# Substitutions in a nanobody against ribonuclease P protein

The target is the ribonuclease P protein component from the Terrabacteria group.

Target sequence: MQRHLRLRRQEDFASLRAHGQVWRHRLLILSVLPNGLPHNRYGFVTSKQLGHAVVRNRVRRLLREAVRGADPYLLPGHDMVFVARRTIASQPFAVVDEAVTSSLQRSGLWIEGQTS

Starting nanobody, numbered sequentially rather than by an antibody scheme: QVQLQESGGGLVQAGGSLRLSCAASGITIKNNALAWYRQTPGKQRERIAIINNQNNTSYVDSVKGRFTISRDDAKNTMYLQMNSLIPEDTAVYYCNLMVIVRRKTDDFWGRGTQVTVSS

Here is the predicted structure of the unmutated complex.
Amino acid sequence: MQRHLRLRRQEDFASLRAHGQVWRHRLLILSVLPNGLPHNRYGFVTSKQLGHAVVRNRVRRLLREAVRGADPYLLPGHDMVFVARRTIASQPFAVVDEAVTSSLQRSGLWIEGQTS
Amino acid sequence: QVQLQESGGGLVQAGGSLRLSCAASGITIKNNALAWYRQTPGKQRERIAIINNQNNTSYVDSVKGRFTISRDDAKNTMYLQMNSLIPEDTAVYYCNLMVIVRRKTDDFWGRGTQVTVSS
């Protein structure tokens, strides 16, 4: 994922916690806040309750990959944080990708929107 | 044949308002995303507002709070309400219809309408 699409500052994470709109999924929690930039920015949070560092790094990698594929098709101008829940720890990429996709759909961020 | 036709441009004093319209023919806007772009001479077109088929919107910071994109799917028409205009808003404004199928985008463009903001 390109560097300018990363949410890095503590203030930006704090702003999302304080003011962000939240969508919950069995595998993750998505928080979203408008940012006023020409692009989206993304943060990925994994806790030690998820498992060892290898597990946490794998989950973070899968989340980043799913979001990277979605980014060109999302409305720009939003900061987002994906908080991994314990249930995501052993899931294959296809399941993680579906969780990301459906959470983004519920948040209304896809450019094409949802029909049917 | 898909055709997009902008209207509502013109000359306006700083602080004034304009409402741009984009009427589509040959395609329905209902299921598609729409955007307004603007271009000044010597610069690339800039997307300034976008609206999806669920009425969710996004704006660049330079127009946020002053411009409002909207759609009327029954009239097959998109709008841009432009308030508190400043000379830096002077540009050719283009409407854009995006048809996205399986992550492939087909773009359709209007011919553009001139907006000139005098001080």
């Amino acid at each position: 994922m390109q560097r300018h699409l990363r949410l890095r500052r503590q203030e930006d994470f704090a702003s999302l916690r304080a003011h962000g709109q939240v969508w919950r999924h069995r595998l993750l929690i998505l928080s979203v806040l408008p940012n006023g930039l020409p692009h989206n920015r993304y943060g990925f949070v994994t806790s030690k309750q998820l498992g060892h560092a290898v597990v946490r790094n794998r989950v973070r990698r899968l989340l980043r990959e799913a979001v990277r594929g979605a980014d060109p098709y999302l409305l720009p101008g939003h900061d987002m944080v994906f908080v991994a829940r314990r249930t995501i720890a052993s899931q294959p990429f296809a399941v993680v990708d579906e969780a990301v996709t459906s959470s983004l759909q519920r948040s209304g961020l896809w450019i094409e929107g949802q029909t049917s | 044949q898909v055709q997009l036709q902008e209207s509502g441009g013109g000359l306006v004093q700083a602080g004034g308002s304009l409402r741009l319209s984009c009427a589509a023919s040959g395609i329905t806007i209902k299921n598609n995303a729409l955007a307004w772009y603007r271009q000044t001479p010597g610069k690339q077109r800039e997307r300034i507002a976008i609206i999806n088929n669920q009425n969710n919107t996004s704006y660049v910071d330079s127009v946020k709070g002053r411009f409002t994109i909207s759609r009327d799917d029954a009239k097959n028409t998109m709008y841009l309400q432009m308030n508190s205009l400043i000379p830096e808003d002077t540009a050719v404004y283009y409407c854009n219809l995006m048809v996205i199928v399986r992550r492939k985008t087909d773009d359709f463009w209007g011919r553009g309408t001139q907006v000139t903001v005098s001080s």

All structures and binding outcomes here are computed, and none has been measured.

## Step 1: Ile50Leu/Ser58Val

In the binder's CDR2, Ile50 rests against target Leu75 and Ile111, while Ser58 touches target Pro76 and hydrogen-bonds to its backbone. Is Ile50Leu/Ser58Val predicted to make a better binder?

Prediction: No, a worse one, so the starting design remains the parent. No reliable pose emerges. Valine lacks serine's hydrogen-bonding hydroxyl, which may contribute.

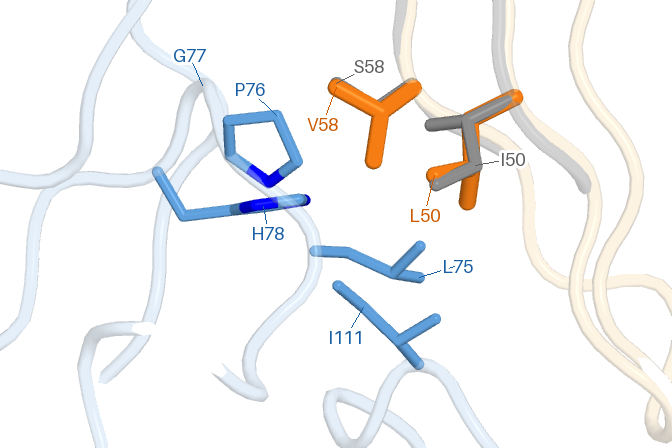
Ile50Leu/Ser58Val overlaid on the parent's pose near target Leu75, Pro76 and Ile111, with old side chains gray, new ones orange and target residues blue. These views use one predicted model apiece and draw its polar contacts as dashes; the description keeps to bonds found in a majority of the models.

## Step 2: Asn53Phe/Ile100Val

Binder Asn53 hydrogen-bonds to the backbone of target Glu112 and touches Gly113. In CDR3, Ile100 meets target Ile111 and Glu112. Should Asn53Phe/Ile100Val be avoided?

Prediction: No, it boosts predicted binding and becomes the parent. Phe53 lies along target Ile111 to Gly113, and Val100 adds target Tyr73. Binder Asn31 gains a backbone hydrogen bond with target Gly113, while Ile50 trades target Ile111 for Pro76. Broader packing may help, though neither substitution is tested alone.

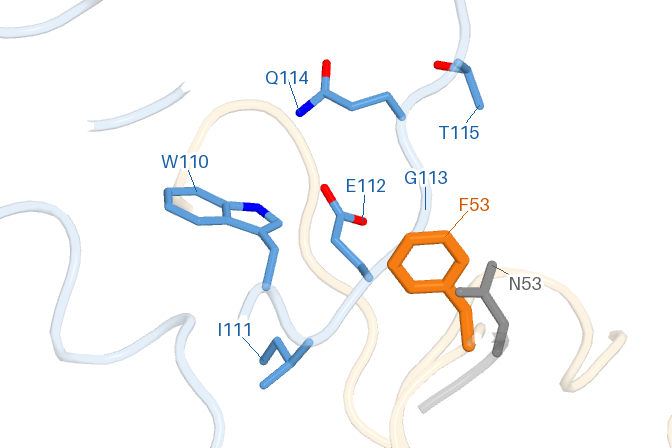
Asn53Phe beside target Ile111, Glu112 and Gly113.

## Step 3: Phe53Gly/Val100Leu

Binder Phe53 and Val100 both contact target Ile111 and Glu112. Would Phe53Gly/Val100Leu make modelled binding worse or better?

Prediction: Far worse. The binder's placement becomes uncertain. Glycine removes the ring and loosens the backbone, a plausible cost, although leucine may also matter.

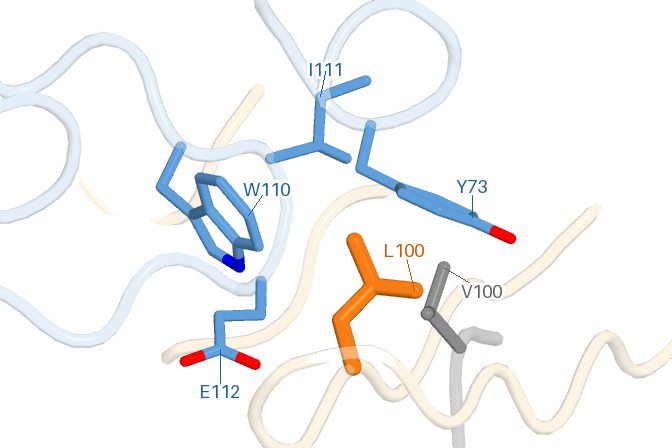
Val100Leu near target Tyr73, Ile111 and Glu112.

## Step 4: Phe53Met/Arg103Phe/Thr105Ser

Binder Phe53 covers target Ile111 to Gly113. Binder Arg103 forms a salt bridge with target Asp97 and hydrogen bonds with target Thr101 and Tyr73, which binder Thr105 grazes. Does Phe53Met/Arg103Phe/Thr105Ser weaken or strengthen the predicted grip?

Prediction: It weakens it greatly, leaving no dependable pose. Phenylalanine cannot replace arginine's charge, one possible cause among these changes.

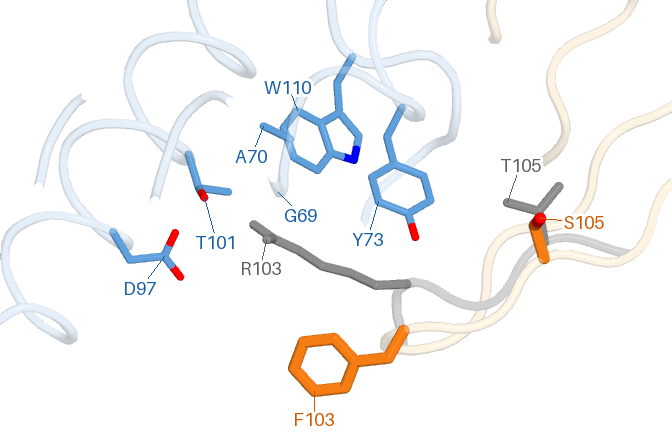
Arg103Phe/Thr105Ser overlaid on the parent's pose near target Tyr73, Asp97 and Thr101.

## Step 5: Asn52His/Phe53Tyr

Binder Asn52 sits against target Leu75 and Ile111 and hydrogen-bonds to the target backbone at Gly108 and Trp110. Its neighbor Phe53 also touches Ile111. What is the computed effect of Asn52His/Phe53Tyr on binding?

Prediction: Strongly negative. The new contacts are uncertain, but histidine's ring may not reproduce the amide's hydrogen-bond geometry.

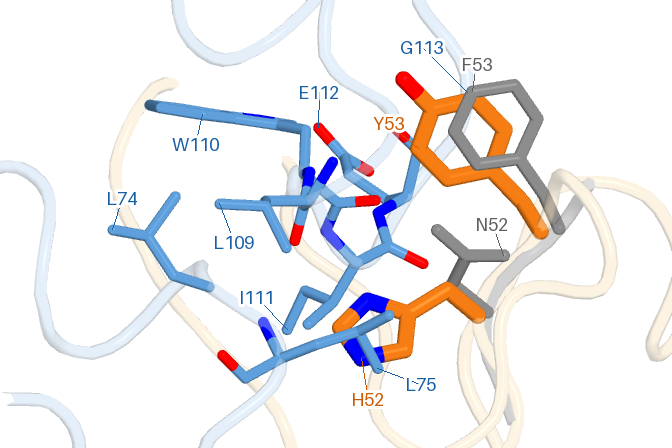
Asn52His/Phe53Tyr overlaid on the parent's pose near target Leu75, Trp110 and Ile111.

## Step 6: Asn52Trp/Val100Arg/Arg103Leu

Binder Asn52 bonds to the target backbone, Val100 touches target Ile111, and Arg103 pairs with target Asp97. True or false: Asn52Trp/Val100Arg/Arg103Leu would cost some predicted binding.

Prediction: True, much is lost, and the complex is poorly defined. Tryptophan may be too bulky, and leucine cannot keep the salt bridge.

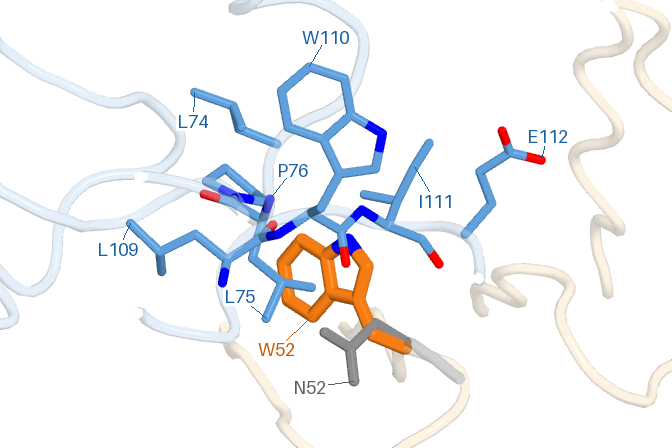
Asn52Trp overlaid on the parent's pose near target Leu75, Trp110 and Ile111.

## Step 7: Phe53Gln/Val100Leu/Arg103His

Binder Phe53 and Val100 share target Ile111, while Arg103 engages target Tyr73, Asp97 and Thr101. Is the Phe53Gln/Val100Leu/Arg103His variant predicted to be the better binder?

Prediction: No, far worse, with no trustworthy pose. Glutamine offers less nonpolar surface, and the shorter, mostly neutral histidine probably pairs poorly with aspartate.

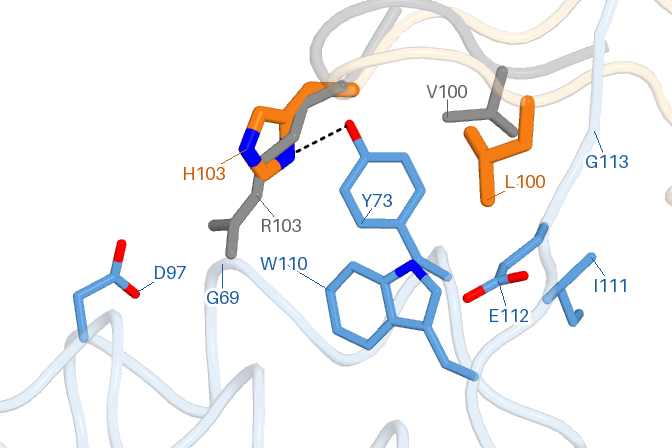
Val100Leu/Arg103His near target Tyr73, Asp97 and Ile111.

## Step 8: Ala33Ser/Ile50Asp

In CDR1, Ala33 touches target Ile111, while binder Ile50 leans on target Leu75 and Pro76. Should Ala33Ser/Ile50Asp be avoided?

Prediction: As a pair, yes, since predicted binding drops sharply. The pose is unresolved, but burying aspartate's charge against nonpolar residues is the likelier problem.

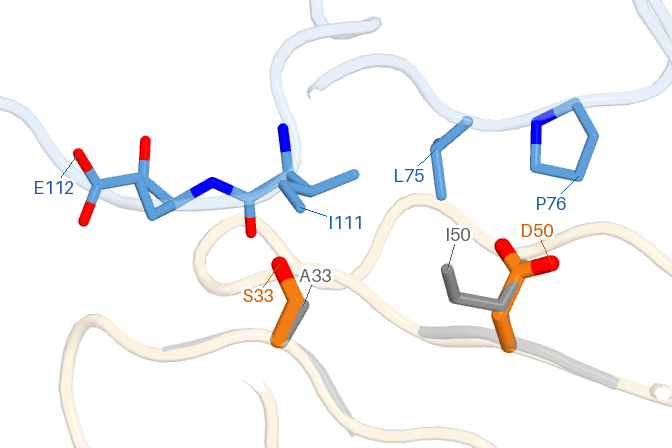
Ala33Ser/Ile50Asp overlaid on the parent's pose near target Leu75, Pro76 and Ile111.

## Step 9: Asn56Phe/Ser58Leu

Binder Asn56 and Ser58 hydrogen-bond to the target backbone at Gly108 and Pro76, respectively. Would Asn56Phe/Ser58Leu leave expected binding worse or better?

Prediction: Much worse. No clear arrangement emerges. Both replacements are larger and nonpolar, so they may cover backbone groups without satisfying them.

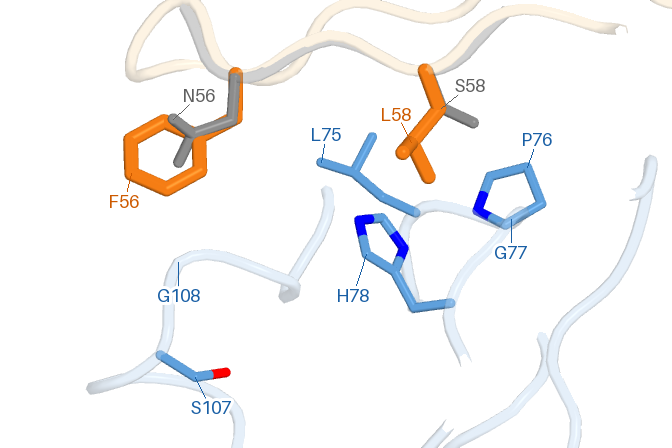
Asn56Phe/Ser58Leu overlaid on the parent's pose near target Pro76 and Gly108.

## Step 10: Asn31Asp/Thr105Val

Binder Asn31 bonds backbone to backbone with target Gly113, and Thr105 only brushes target Tyr73. Does Asn31Asp/Thr105Val weaken or strengthen the modelled grip?

Prediction: It weakens it severely, and the pose is unreliable. The parent's contacts do not explain so large a loss, since aspartate could keep a backbone bond.

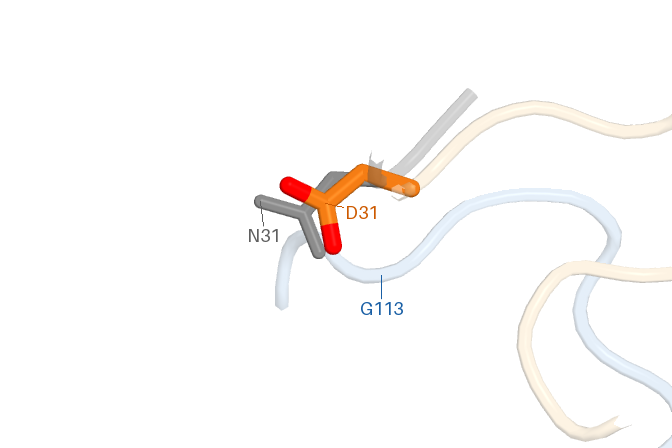
Asn31Asp beside target Gly113.

## Step 11: Asn52Val/Phe53Met/Ser58Asn

Binder Asn52 bonds to target Gly108 and Trp110, Phe53 covers target Ile111 to Gly113, and Ser58 bonds to target Pro76. What is the effect of Asn52Val/Phe53Met/Ser58Asn on predicted binding?

Prediction: Very negative, without a credible pose. Valine's side chain cannot hydrogen-bond, a plausible cause that cannot be separated from the other changes.

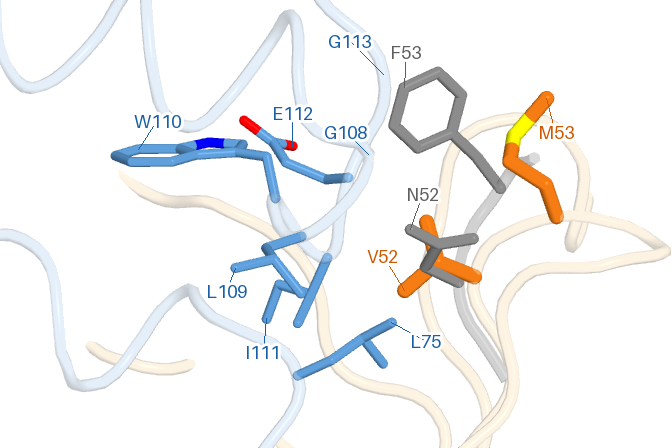
Asn52Val/Phe53Met overlaid on the parent's pose near target Gly108, Trp110 and Ile111.

## Step 12: Asn52Met/Ser58Trp

Binder Asn52 and Ser58 hold the target backbone at Gly108, Trp110 and Pro76. True or false: Asn52Met/Ser58Trp would reduce computed binding.

Prediction: True, by a wide margin. The binder cannot be placed reliably, perhaps because larger, greasier side chains disrupt these close polar contacts.

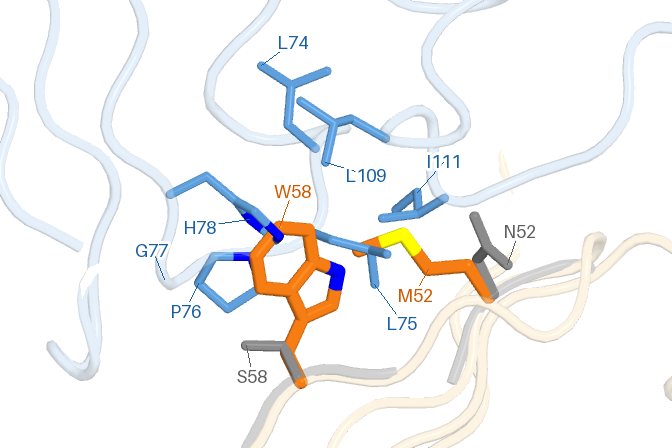
Asn52Met/Ser58Trp overlaid on the parent's pose near target Leu75, Pro76 and Ile111.

## Step 13: Val100Gln/Arg103Lys/Thr105Ser

Binder Val100, Arg103 and, faintly, Thr105 touch target Tyr73, and Arg103 also reaches target Asp97 and Thr101. Is Val100Gln/Arg103Lys/Thr105Ser predicted to bind better?

Prediction: No, far worse, with uncertain contacts. Keeping the positive charge is not enough in this combination. Arginine's shape or valine's nonpolar surface may matter.

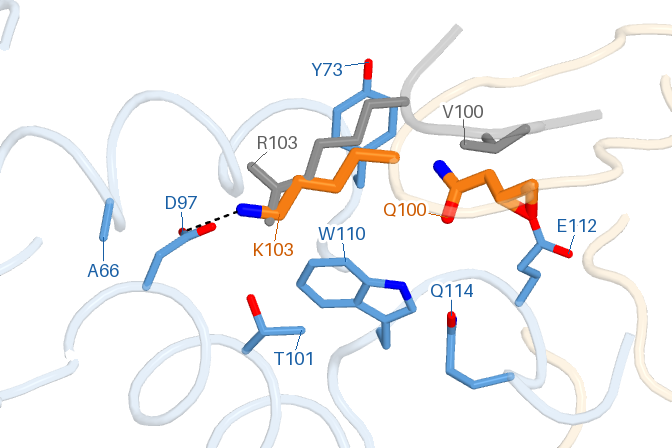
Val100Gln/Arg103Lys near target Tyr73, Asp97 and Glu112.

## Step 14: Arg102Asn/Thr105Arg

Binder Arg102 has no lasting target contact, and Thr105 skims target Tyr73. Should Arg102Asn/Thr105Arg be avoided?

Prediction: No, predicted binding improves, and this becomes the parent. Arg105 hydrogen-bonds to the backbone of target Pro72, although Val100 stops packing against target Ile111, and Arg103 against target Tyr73. Arginine's longer reach may explain the gain, but Asn102 could contribute.

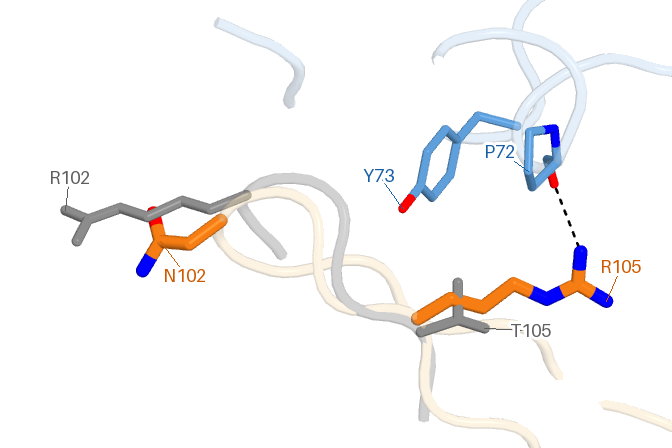
Arg102Asn/Thr105Arg with target Pro72 and Tyr73.

## Step 15: Ile50Glu/Asn56Lys

Binder Ile50 contacts target Leu75 and Pro76, and Asn56 bonds to the backbone of target Gly108. Would Ile50Glu/Asn56Lys make predicted binding worse or better?

Prediction: Far worse, with no settled pose. Like aspartate, glutamate probably suits this nonpolar patch poorly, and lysine may be too long to keep the backbone bond.

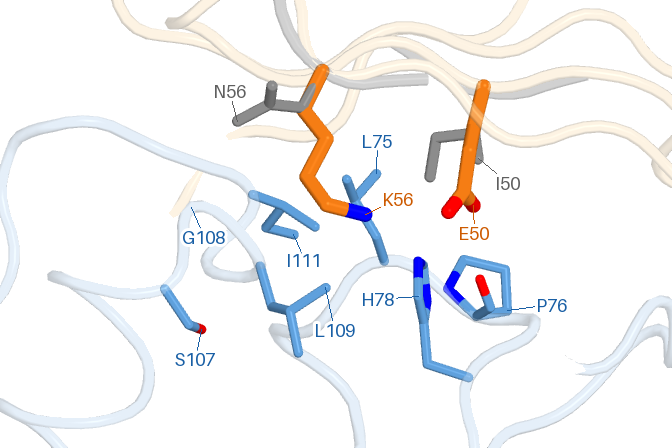
Ile50Glu/Asn56Lys overlaid on the parent's pose near target Leu75, Pro76 and Gly108.

## Step 16: Ala33Ser/Val100Phe

Binder Ala33 touches target Ile111, while Val100 now contacts target Tyr73 and Glu112. Does Ala33Ser/Val100Phe weaken or strengthen the expected grip?

Prediction: It strengthens it, giving a new parent. Ser33 keeps its contact and adds a hydrogen bond to the backbone of target Ile111, while Phe100 spans target Tyr73, Ile111 and Glu112. The ring probably fills space that valine leaves open, though either substitution could drive the gain. Serine's presence here also points to Ile50Asp as the trouble in step 8.

Elsewhere, binder Asp61 gains a backbone bond with target Gly36, and binder Asn56 and Arg103 settle against target Gly108 and Tyr73. Binder Asn31 and Phe53 lose backbone bonds, and Ser58 loses its packing against target Pro76.

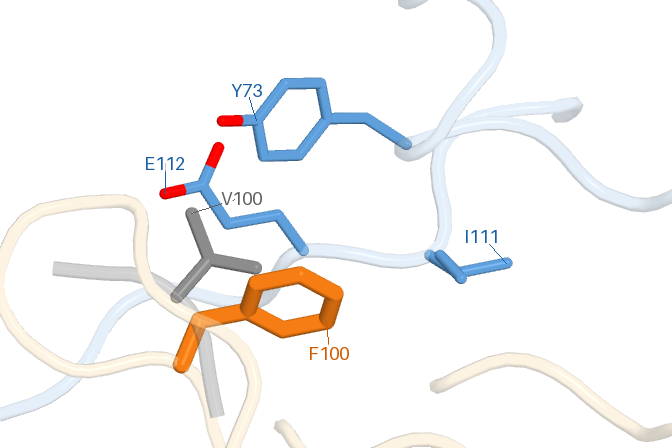
Val100Phe beside target Tyr73, Ile111 and Glu112.

## Step 17: Ser33Tyr/Arg103Leu

Binder Ser33 bonds to target Ile111, while Arg103 holds target Tyr73 and now forms its salt bridge with target Glu112. What is the modelled effect of Ser33Tyr/Arg103Leu on binding?

Prediction: Strongly negative, and the pose is doubtful. Tyrosine may crowd a site that accommodates alanine or serine, and leucine removes the charge pairing.

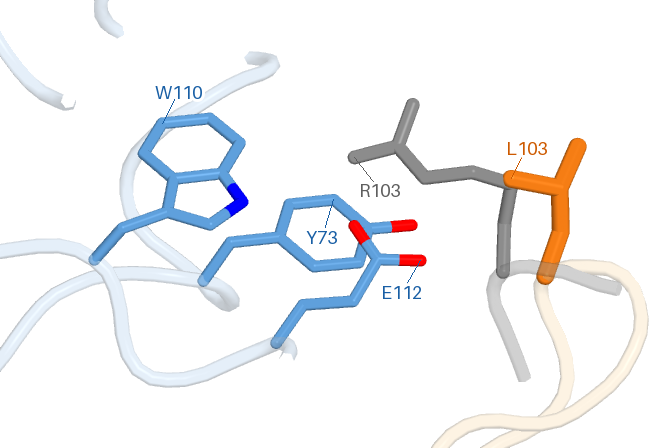
Arg103Leu overlaid on the parent's pose near target Tyr73, Trp110 and Glu112.

## Step 18: Asn31Gln/Thr57Tyr/Phe100Arg

Binder Asn31 grazes target Gly113 and Gln114, Thr57 brushes target Leu75 and His78, and Phe100 presses against target Tyr73, Ile111 and Glu112. True or false: Asn31Gln/Thr57Tyr/Phe100Arg would cost predicted binding.

Prediction: True, a great deal, and no convincing pose remains. Arginine may replace nonpolar packing poorly, consistent with step 6, though neither step isolates it.

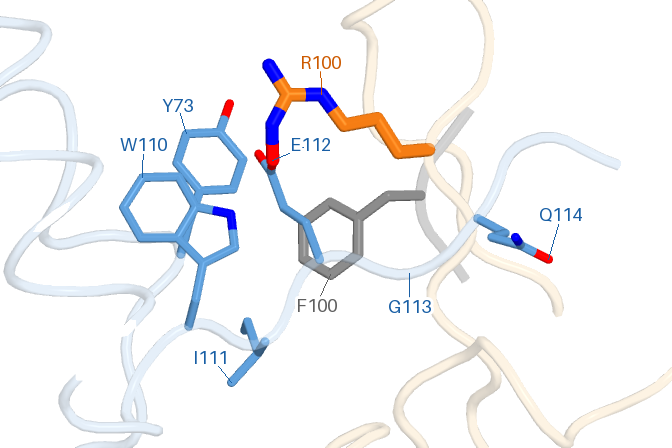
Phe100Arg near target Tyr73, Ile111 and Glu112.

## Step 19: Thr57Val/Met98Ile/Val99Lys

Binder Thr57 lightly touches target Leu75 and His78, Met98 grazes target Ile111, and binder Val99 makes no consistent contact. Is Thr57Val/Met98Ile/Val99Lys predicted to give a better binder?

Prediction: Yes, and the substitutions are kept. Val57 only brushes target Leu75, while binder Ile98 and Lys99 have no persistent target partners, so contacts do not explain the gain.

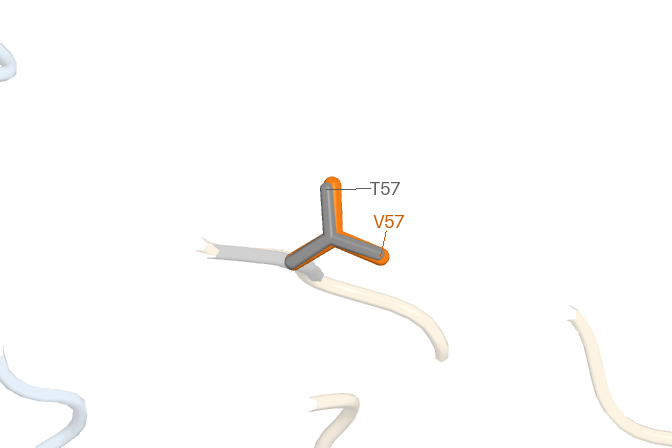
Thr57Val, with no target residue close enough to draw.

## What the predictions favor

The best design comes from step 19 and is predicted to bind far better than the start, with a confidently modelled interface. It carries Ala33Ser/Asn53Phe/Thr57Val/Met98Ile/Val99Lys/Ile100Phe/Arg102Asn/Thr105Arg.

Final sequence: QVQLQESGGGLVQAGGSLRLSCAASGITIKNNSLAWYRQTPGKQRERIAIINFQNNVSYVDSVKGRFTISRDDAKNTMYLQMNSLIPEDTAVYYCNLIKFVNRKRDDFWGRGTQVTVSS

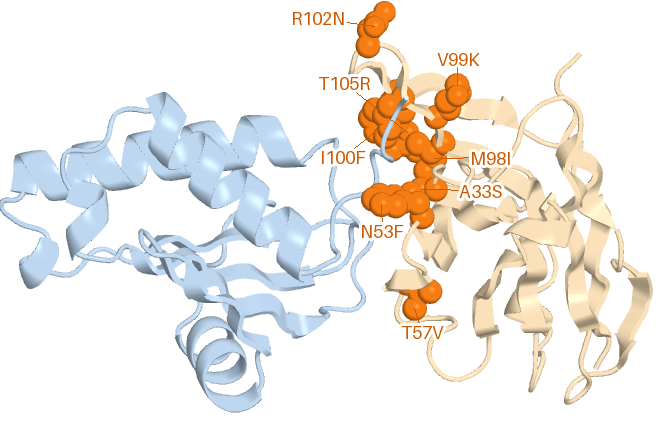
The final complex, with the target pale blue, the binder pale orange and side chains that differ from the start as orange spheres.

The predictions favor a binder that hydrogen-bonds to the backbone of the target's loops through compact polar side chains: Ser33 to target Ile111, Asn52 to target Gly108 and Trp110, Asn56 to target Gly108, and Ser58 to target Pro76. Around these they favor nonpolar packing, with Ile50 against target Leu75 and Pro76, and binder Phe53 and Phe100 against target Ile111 and Glu112.

Binder Arg103 supplies a long, positive side chain beside target Tyr73 and Glu112, and framework Arg47, Val60 and Asp61 extend the interface to target Gly36 and Pro38. Binder Arg105 is retained but is not among the final model's main contacts.

The predictions disfavor acids at binder position 50, bulky replacements at 33, 52, 56 and 58, polar side chains at 100, and replacing Asn52 or Arg103. Every step combines substitutions, so each of these preferences remains an inference.